Designing a minibinder for a Hirschia MarR family transcriptional regulator

Target, a MarR family transcriptional regulator from Hirschia: MSIHSLRVIRPVNQSMSRPVSRGASNSAEESRLYLRESDLDQGASLIRQSARKIRHMVGSVAQEAGLLEAELDTLIELVEMEGCDISELRAHLFAPKQSLARNLNALEKSGYIERVPCPKDGRRRLLNLTESGKEVISKAANGWRDVLLEAYRASGPEVVANAKKLLQHVAKSSPEKDEDS

Starting binder: SIEDFDFDDDDAFVGDFALDYLLESDLSDAEIDRLYLEFRSAYEEAMSDATDEDEIIDEAFELLEYLVRQ

In silico complex, binder last:
């Protein structure tokens, strides 16, 4: 019956030094957030393992498309970023310029992406998917859909909805926010 | 114009990054044009003898960033 009794990571004696029965919203047992460093580390490990599994399931698509896995990863990310400039894509991917430029060159040479002049400033280029690029992405999507369908069926809709909320919070954090000054 | 000095197709995105970087800097159009040509010339010379293209790309952008800070 381990439930999401969530606990503050702080030592127990700090919470015990202020016994509080007032201010409880519920007369029933109050849920607490319990977060240990090991819980955070386990979460990071599960995310890495899950990403590795999905990448493995789409790996044959990269080979069939004549791409390295990193190049296919870049192509897939353009689905959400079609029509962006290269600086916007770099910021989204947290990628070094040199590795992103190399991946994009390979994708363009393979015919999976194209560069088009920006209407607002003809010196800039925007990135679009070609029809061949969309076909490669469709094949990759079949791979991760197989993995996620099995996992979703095993987990049920409430677990899936909560996991999506959690992953959305993780995805929205940006380590590059304070590039200012 | 800068378009007259575009990179070869194999290196087009290297040029795109350099131009985006220069356009976001506090530089006049003349300075942007001059630095872009200098970057391209240095990049092409380094690549003609290259054994490690990734290292050349890294070094070229380090040079570009140094030149902009001058």
């Amino acid at each position: 019956m381990s439930i999401h009794s969530l606990r503050v990571i702080r030592p127990v004696n700090q919470s015990m030094s202020r016994p509080v029965s007032r201010g409880a919203s519920n007369s029933a047992e109050e849920s607490r957030l319990y977060l240990r460093e090991s819980d955070l580390d386990q979460g990071a490990s599960l995310i890495r393992q899950s990403a590795r599994k999905i990448r493995h399931m789409v790996g044959s698509v990269a080979q069939e498309a004549g791409l390295l896995e990193a190049e296919l990863d870049t192509l897939i990310e353009l689905v959400e970023m079609e029509g962006c400039d290269i600086s916007e894509l770099r910021a989204h991917l947290f990628a070094p310029k040199q590795s992103l430029a190399r991946n994009l060159n390979a994708l363009e040479k393979s015919g999976y992406i194209e560069r088009v002049p920006c209407p607002k400033d003809g010196r800039r280029r925007l990135l679009n998917l070609t029809e061949s690029g969309k076909e490669v992405i469709s094949k990759a999507a079949n791979g991760w859909r197989d993995v996620l369908l099995e996992a979703y069926r095993a987990s049920g809709p409430e677990v899936v909805a909560n996991a999506k909320k959690l992953l959305q919070h993780v995805a929205k954090s940006s380590p590059e926010k304070d590039e200012d000054s | 114009s800068i378009e007259d000095f575009d990179f070869d197709d194999d290196d087009a995105f290297v040029g795109d990054f350099a131009l985006d970087y220069l356009l976001e800097s506090d530089l006049s159009d003349a300075e942007i044009d001059r630095l872009y040509l200098e970057f391209r010339s240095a990049y092409e010379e380094a690549m003609s003898d290259a054994t490690d293209e990734d290292e050349i790309i890294d070094e070229a952008f380090e040079l570009l960033e140094y030149l902009v800070r001058q």

All structures and binding effects here are computed rather than measured, and they could be mistaken.

1. Owing to A18G, the predicted complex weakened, and the starting design was kept. A18, in the binder's first helix, had no steady contact with the target, yet with glycine there the binder could not be placed reliably. Glycine tends to destabilize helices, so it may have loosened the one carrying much of the interface.

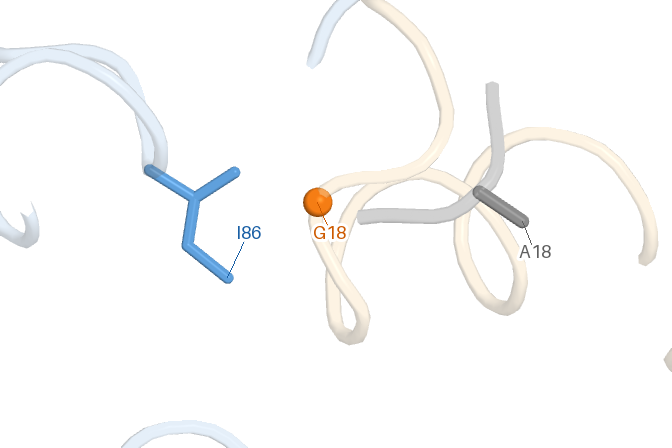
A18G overlaid on the earlier pose near target I86, with the old side chain in gray, the new in orange and target residues in blue. Each close-up shows one of several predicted models, with close polar atoms joined by dashes; a bond that most other predictions lack is treated as absent in the text.

2. The predicted effect of D9R+Y21E+E65D on binding was an improvement, and this became the best design so far. In the first helix, Y21 had made no lasting contact, whereas E21 formed a salt bridge with target K97. D65, in the third helix, kept the bridge that E65 had made to the same lysine. Loop residue 9 lost a faint contact with target N105, while binder D6 gained bridges to target R115 and R125. A second acid beside K97 plausibly helped, but no single edit can be credited.

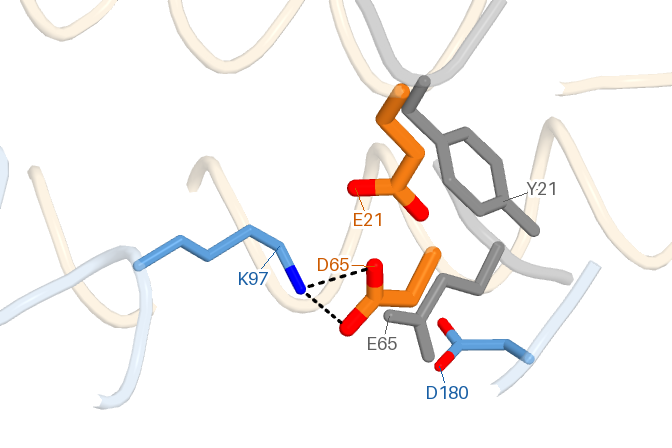
Y21E and E65D with target K97 and D180.

3. Following F13L, the binder was predicted to bind more weakly, so the edit was dropped. F13, in the first helix, had nestled among target I86, A101, L104, N105, E108, I113, R115 and L127. Leucine reached only L104, N105 and R115, and the pose shifted. It was probably too small for this largely hydrophobic pocket.

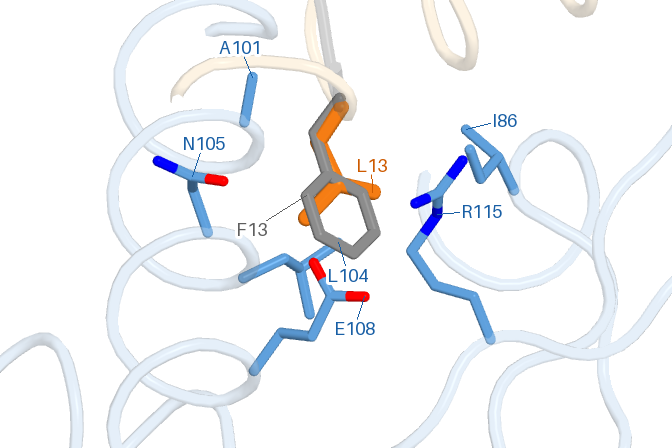
F13L with target I86, A101, L104, N105, E108 and R115, the old binder overlaid on the new pose.

4. According to the prediction, D16E+D54N+E62D made the binder about as good at holding the target as before, and it was not adopted. The pose moved, but E16 in the first helix preserved the salt bridge to target R115 and the packing against R125. In the third helix, N54 still lay against target R102 without the former salt bridge, and residue 62 stayed out of contact. Either acid seemed acceptable at 16, though the edits could have offset one another.

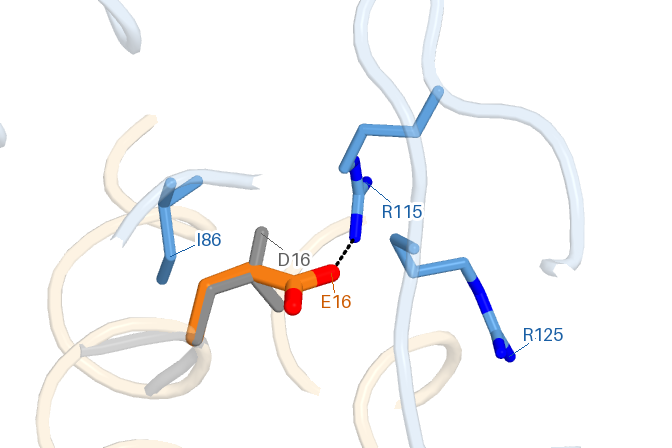
D16E with target I86, R115 and R125, the old binder overlaid on the new pose.

5. The modelled complex with A12G was much tighter than that of the best design so far, which it replaced. A12, in the loop before the first helix, had rested against target R115 and made a backbone hydrogen bond to N105. G12 bonded through its backbone to R115 instead. Binder F7 gained a backbone hydrogen bond to target R125, and binder D16 packed against target I86, while binder D6 lost both salt bridges. Glycine's flexibility probably let the loop settle more favorably, even though binder R9 ended up near the like-charged target R125.

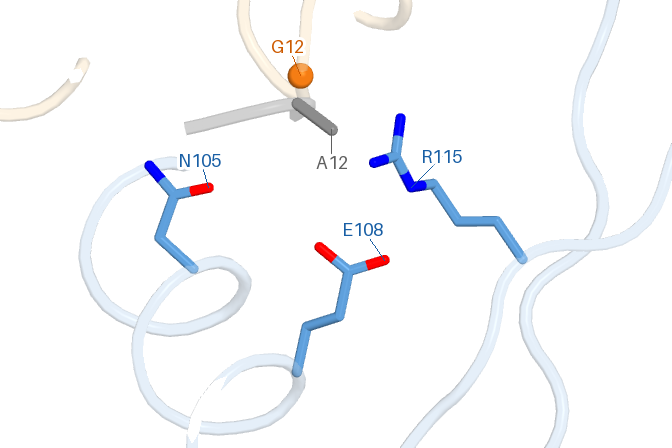
A12G with target N105, E108 and R115.

6. The thing to know about D16W is that it greatly weakened the predicted interaction, so D16 stayed. Tryptophan still touched target I86 and R125, but it merely lay against R115 where aspartate had made a salt bridge, and the pose shifted. Given that glutamate had been tolerated, this spot between arginines seems to want negative charge rather than bulk.

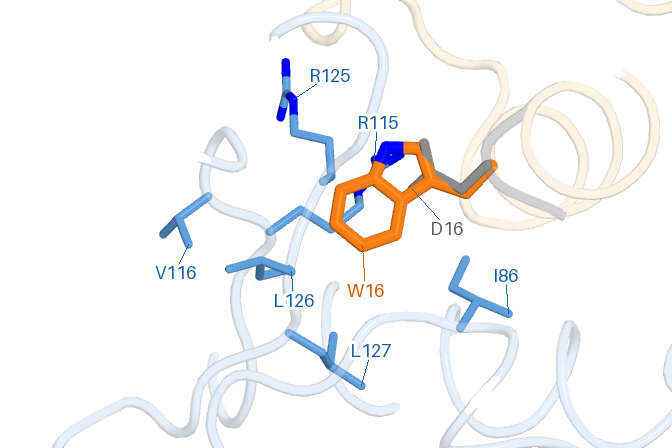
D16W with target I86, R115, V116, R125, L126 and L127.

7. Owing to Y36M, the computed complex weakened sharply, and the edit was discarded. Neither residue at this second-helix position made steady contact with the target. Elsewhere, binder F7 lost its hydrogen bond to target R125 and binder D16 left target I86. The tyrosine may support the binder's own fold, though the contacts cannot establish that.

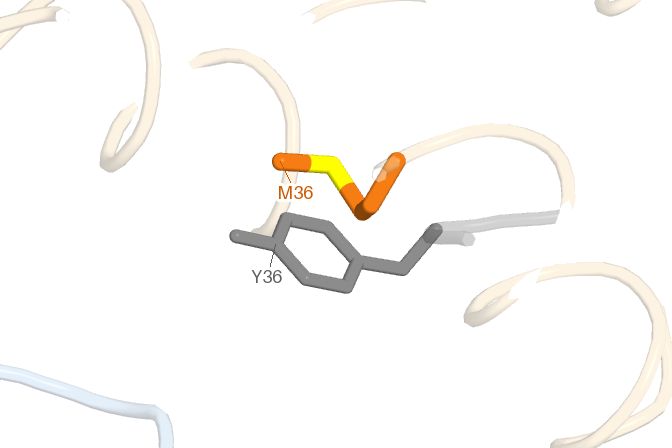
Y36M, with no target residue close enough to draw.

8. The predicted effect of D65Y on binding, judged against the best design so far, was a large reduction, and D65 was retained. Aspartate had paired with target K97, whereas tyrosine found no steady partner and the pose changed. Both acids tried here had made that salt bridge, which suggests that the charge mattered.

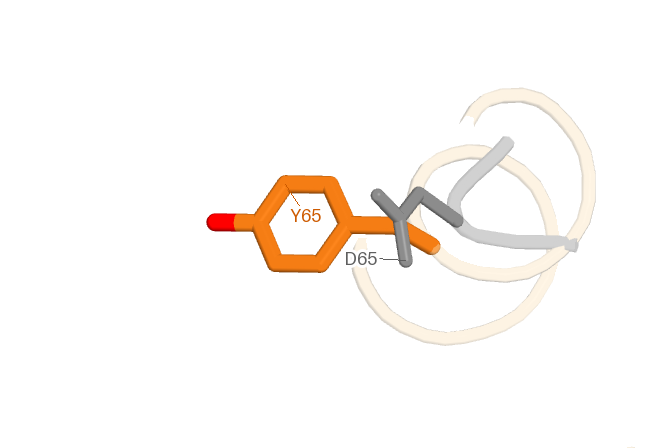
D65Y with no target residue nearby, the old binder overlaid on the new pose.

9. Following F7W, the binder was expected to bind more weakly, so F7 remained. In the binder's opening loop, phenylalanine had packed against target P117 and G122, with its backbone hydrogen-bonded to R125. Tryptophan only leaned on R125. The larger ring probably could not sit in the same place.

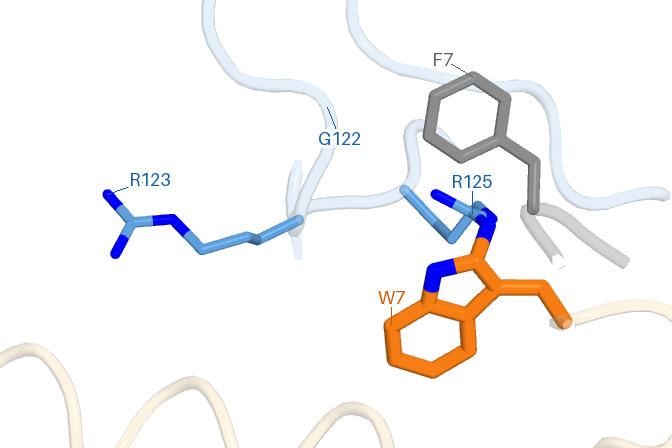
F7W with target G122, R123 and R125, the old binder overlaid on the new pose.

10. According to the prediction, R9S made the binder better at holding the target, and this became the best design so far. R9 had hydrogen-bonded to the backbone of target R123, but it also held a positive charge near R125. Serine only grazed target E108 and R115, so relief of repulsion is the likely explanation. Binder F13 regained a backbone hydrogen bond to target N105, but that had also happened in several poorer designs.

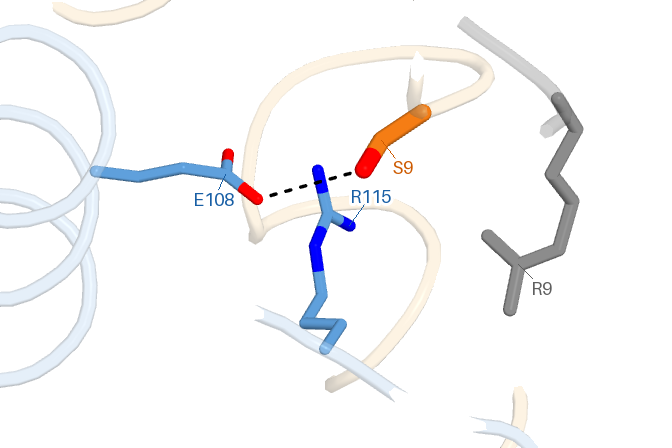
R9S with target E108 and R115, the old binder overlaid on the new pose.

11. The complex bearing S9R+D20S+A46Q was predicted to be far looser than that of the best design so far, and the edits were set aside. No dependable binding arrangement emerged. S9R reversed the previous gain, while D20S removed a first-helix acid that had bridged to target R124 and packed against I86 and S87. A46, in the second helix, had made no steady contact. Earlier designs had docked with R9, so that edit alone seems unlikely to explain the result.

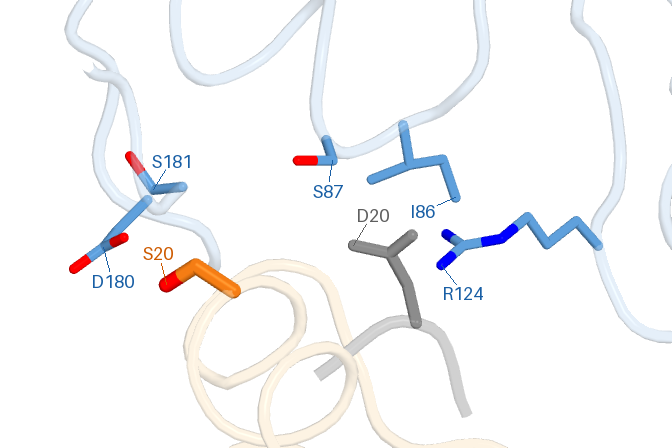
D20S overlaid on the earlier pose, with target I86, S87, R124, D180 and S181.

12. The thing to know about F13L+L23E+Y36M is that it greatly weakened the modelled interaction, so none of it was carried forward. L13 again lost much of the pocket, and M36 stayed out of contact. In the first helix, L23 had packed against target R123 and R124; E23 formed salt bridges with both but came close to the acidic D121. Since F13L and Y36M had each been unfavorable alone, the effect of L23E remained unclear.

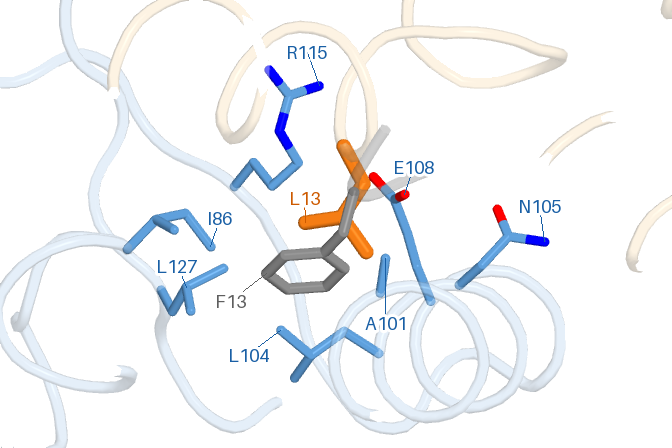
F13L with target I86, A101, L104, N105, E108, R115 and L127, the old binder overlaid on the new pose.

13. Owing to F13L, now made alone on the design with G12 and S9, the predicted complex weakened, and F13 was kept. Leucine lost target I86, E108, I113 and L127, along with the backbone hydrogen bond to N105. The pocket's apparent preference for phenylalanine had survived the loop edits.

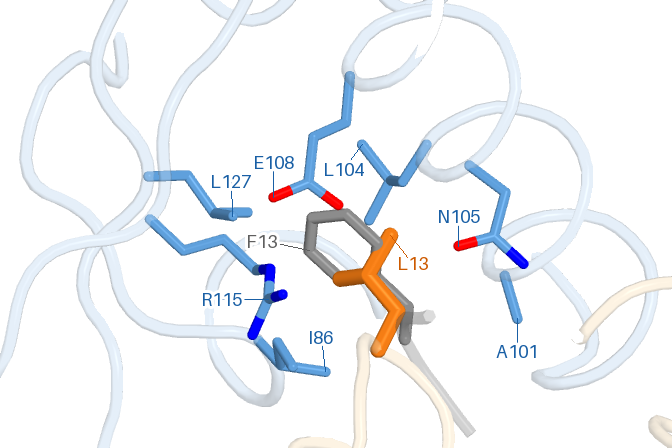
F13L with target I86, A101, L104, N105, E108, R115 and L127.

14. The computed effect of E59R on binding was a large reduction, and the edit was dropped. Neither side chain at this third-helix position steadily touched the target, although binder E21 lost its bridge to target R90 and its packing against K97. The charge reversal may have reduced attraction to this basic surface or disturbed the binder itself; direct contacts do not explain it.

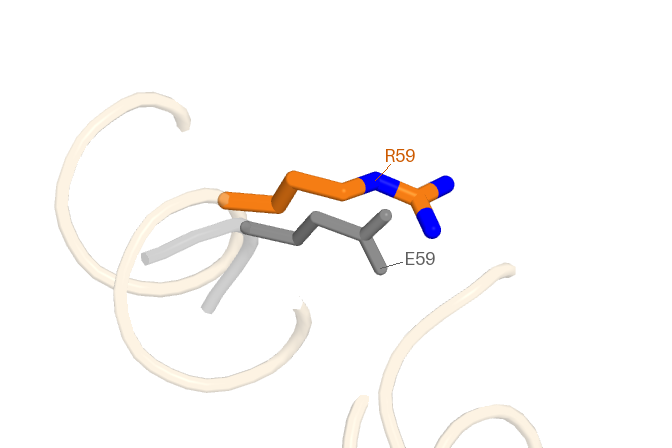
E59R, with no target residue close enough to draw.

15. Following L19Q+D20L+D65P, the binder was predicted to bind far more weakly, and the best design so far stood. The binder could not be positioned with confidence. L19, in the first helix, had packed against target R123, while D20 and D65 had bridged to target R124 and K97. The edits removed both charges and put proline into a helix, and their shares of the loss cannot be separated.

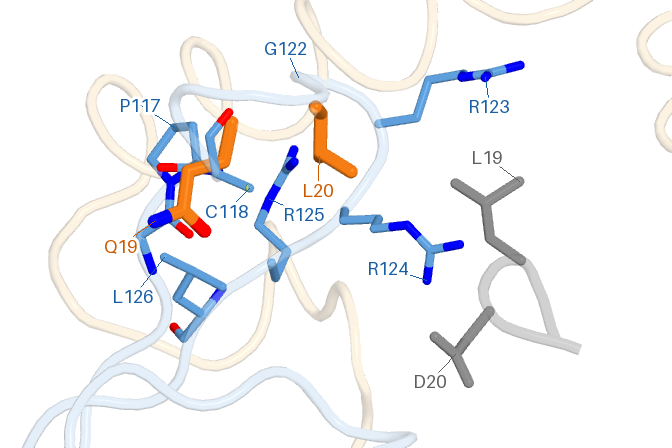
L19Q and D20L overlaid on the earlier pose, with target residues including P117, G122, R123, R124 and R125.

The best design overall was design 10, carrying D9S+A12G+Y21E+E65D relative to the start. It was predicted to bind far better than the starting binder, with a confidently modelled interface.

Final binder: SIEDFDFDSDDGFVGDFALDELLESDLSDAEIDRLYLEFRSAYEEAMSDATDEDEIIDEAFELLDYLVRQ

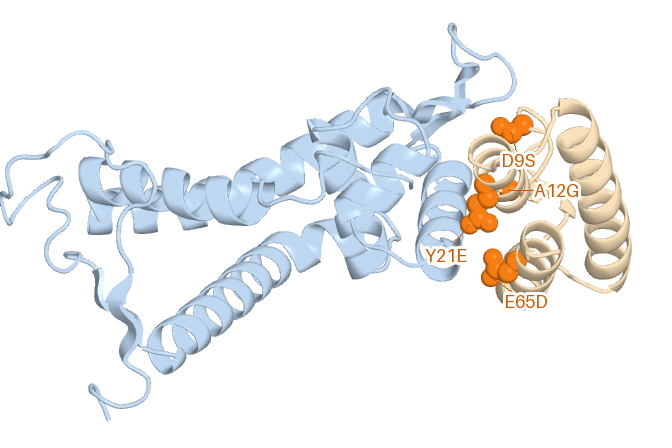
The final complex, with the target in pale blue, the binder in pale orange and side chains that differ from the start as orange spheres.

The predictions favor an aromatic anchor surrounded by acids. Binder F13 fills the pocket around target I86, L104, I113 and L127, where leucine fell short. Binder F17, I57 and F61 cover the target helix from K97 to L104, and binder L19 and L23 lie against target R123, although none of these was edited alone. Acids meet the target's basic residues: binder D16 pairs with R115, E21 with R90 and K97, D65 with K97, and D20 and E24 with R124. The evidence is most direct for 16 and 65.

In the binder's opening loop, the predictions favor phenylalanine over tryptophan at 7, serine over arginine at 9 and glycine at 12. They argue against replacing the acids at 16 or 65 with aromatics, putting glycine at helical position 18 or making 59 positive. They also favor keeping Y36, which mattered despite having no steady contact with the target.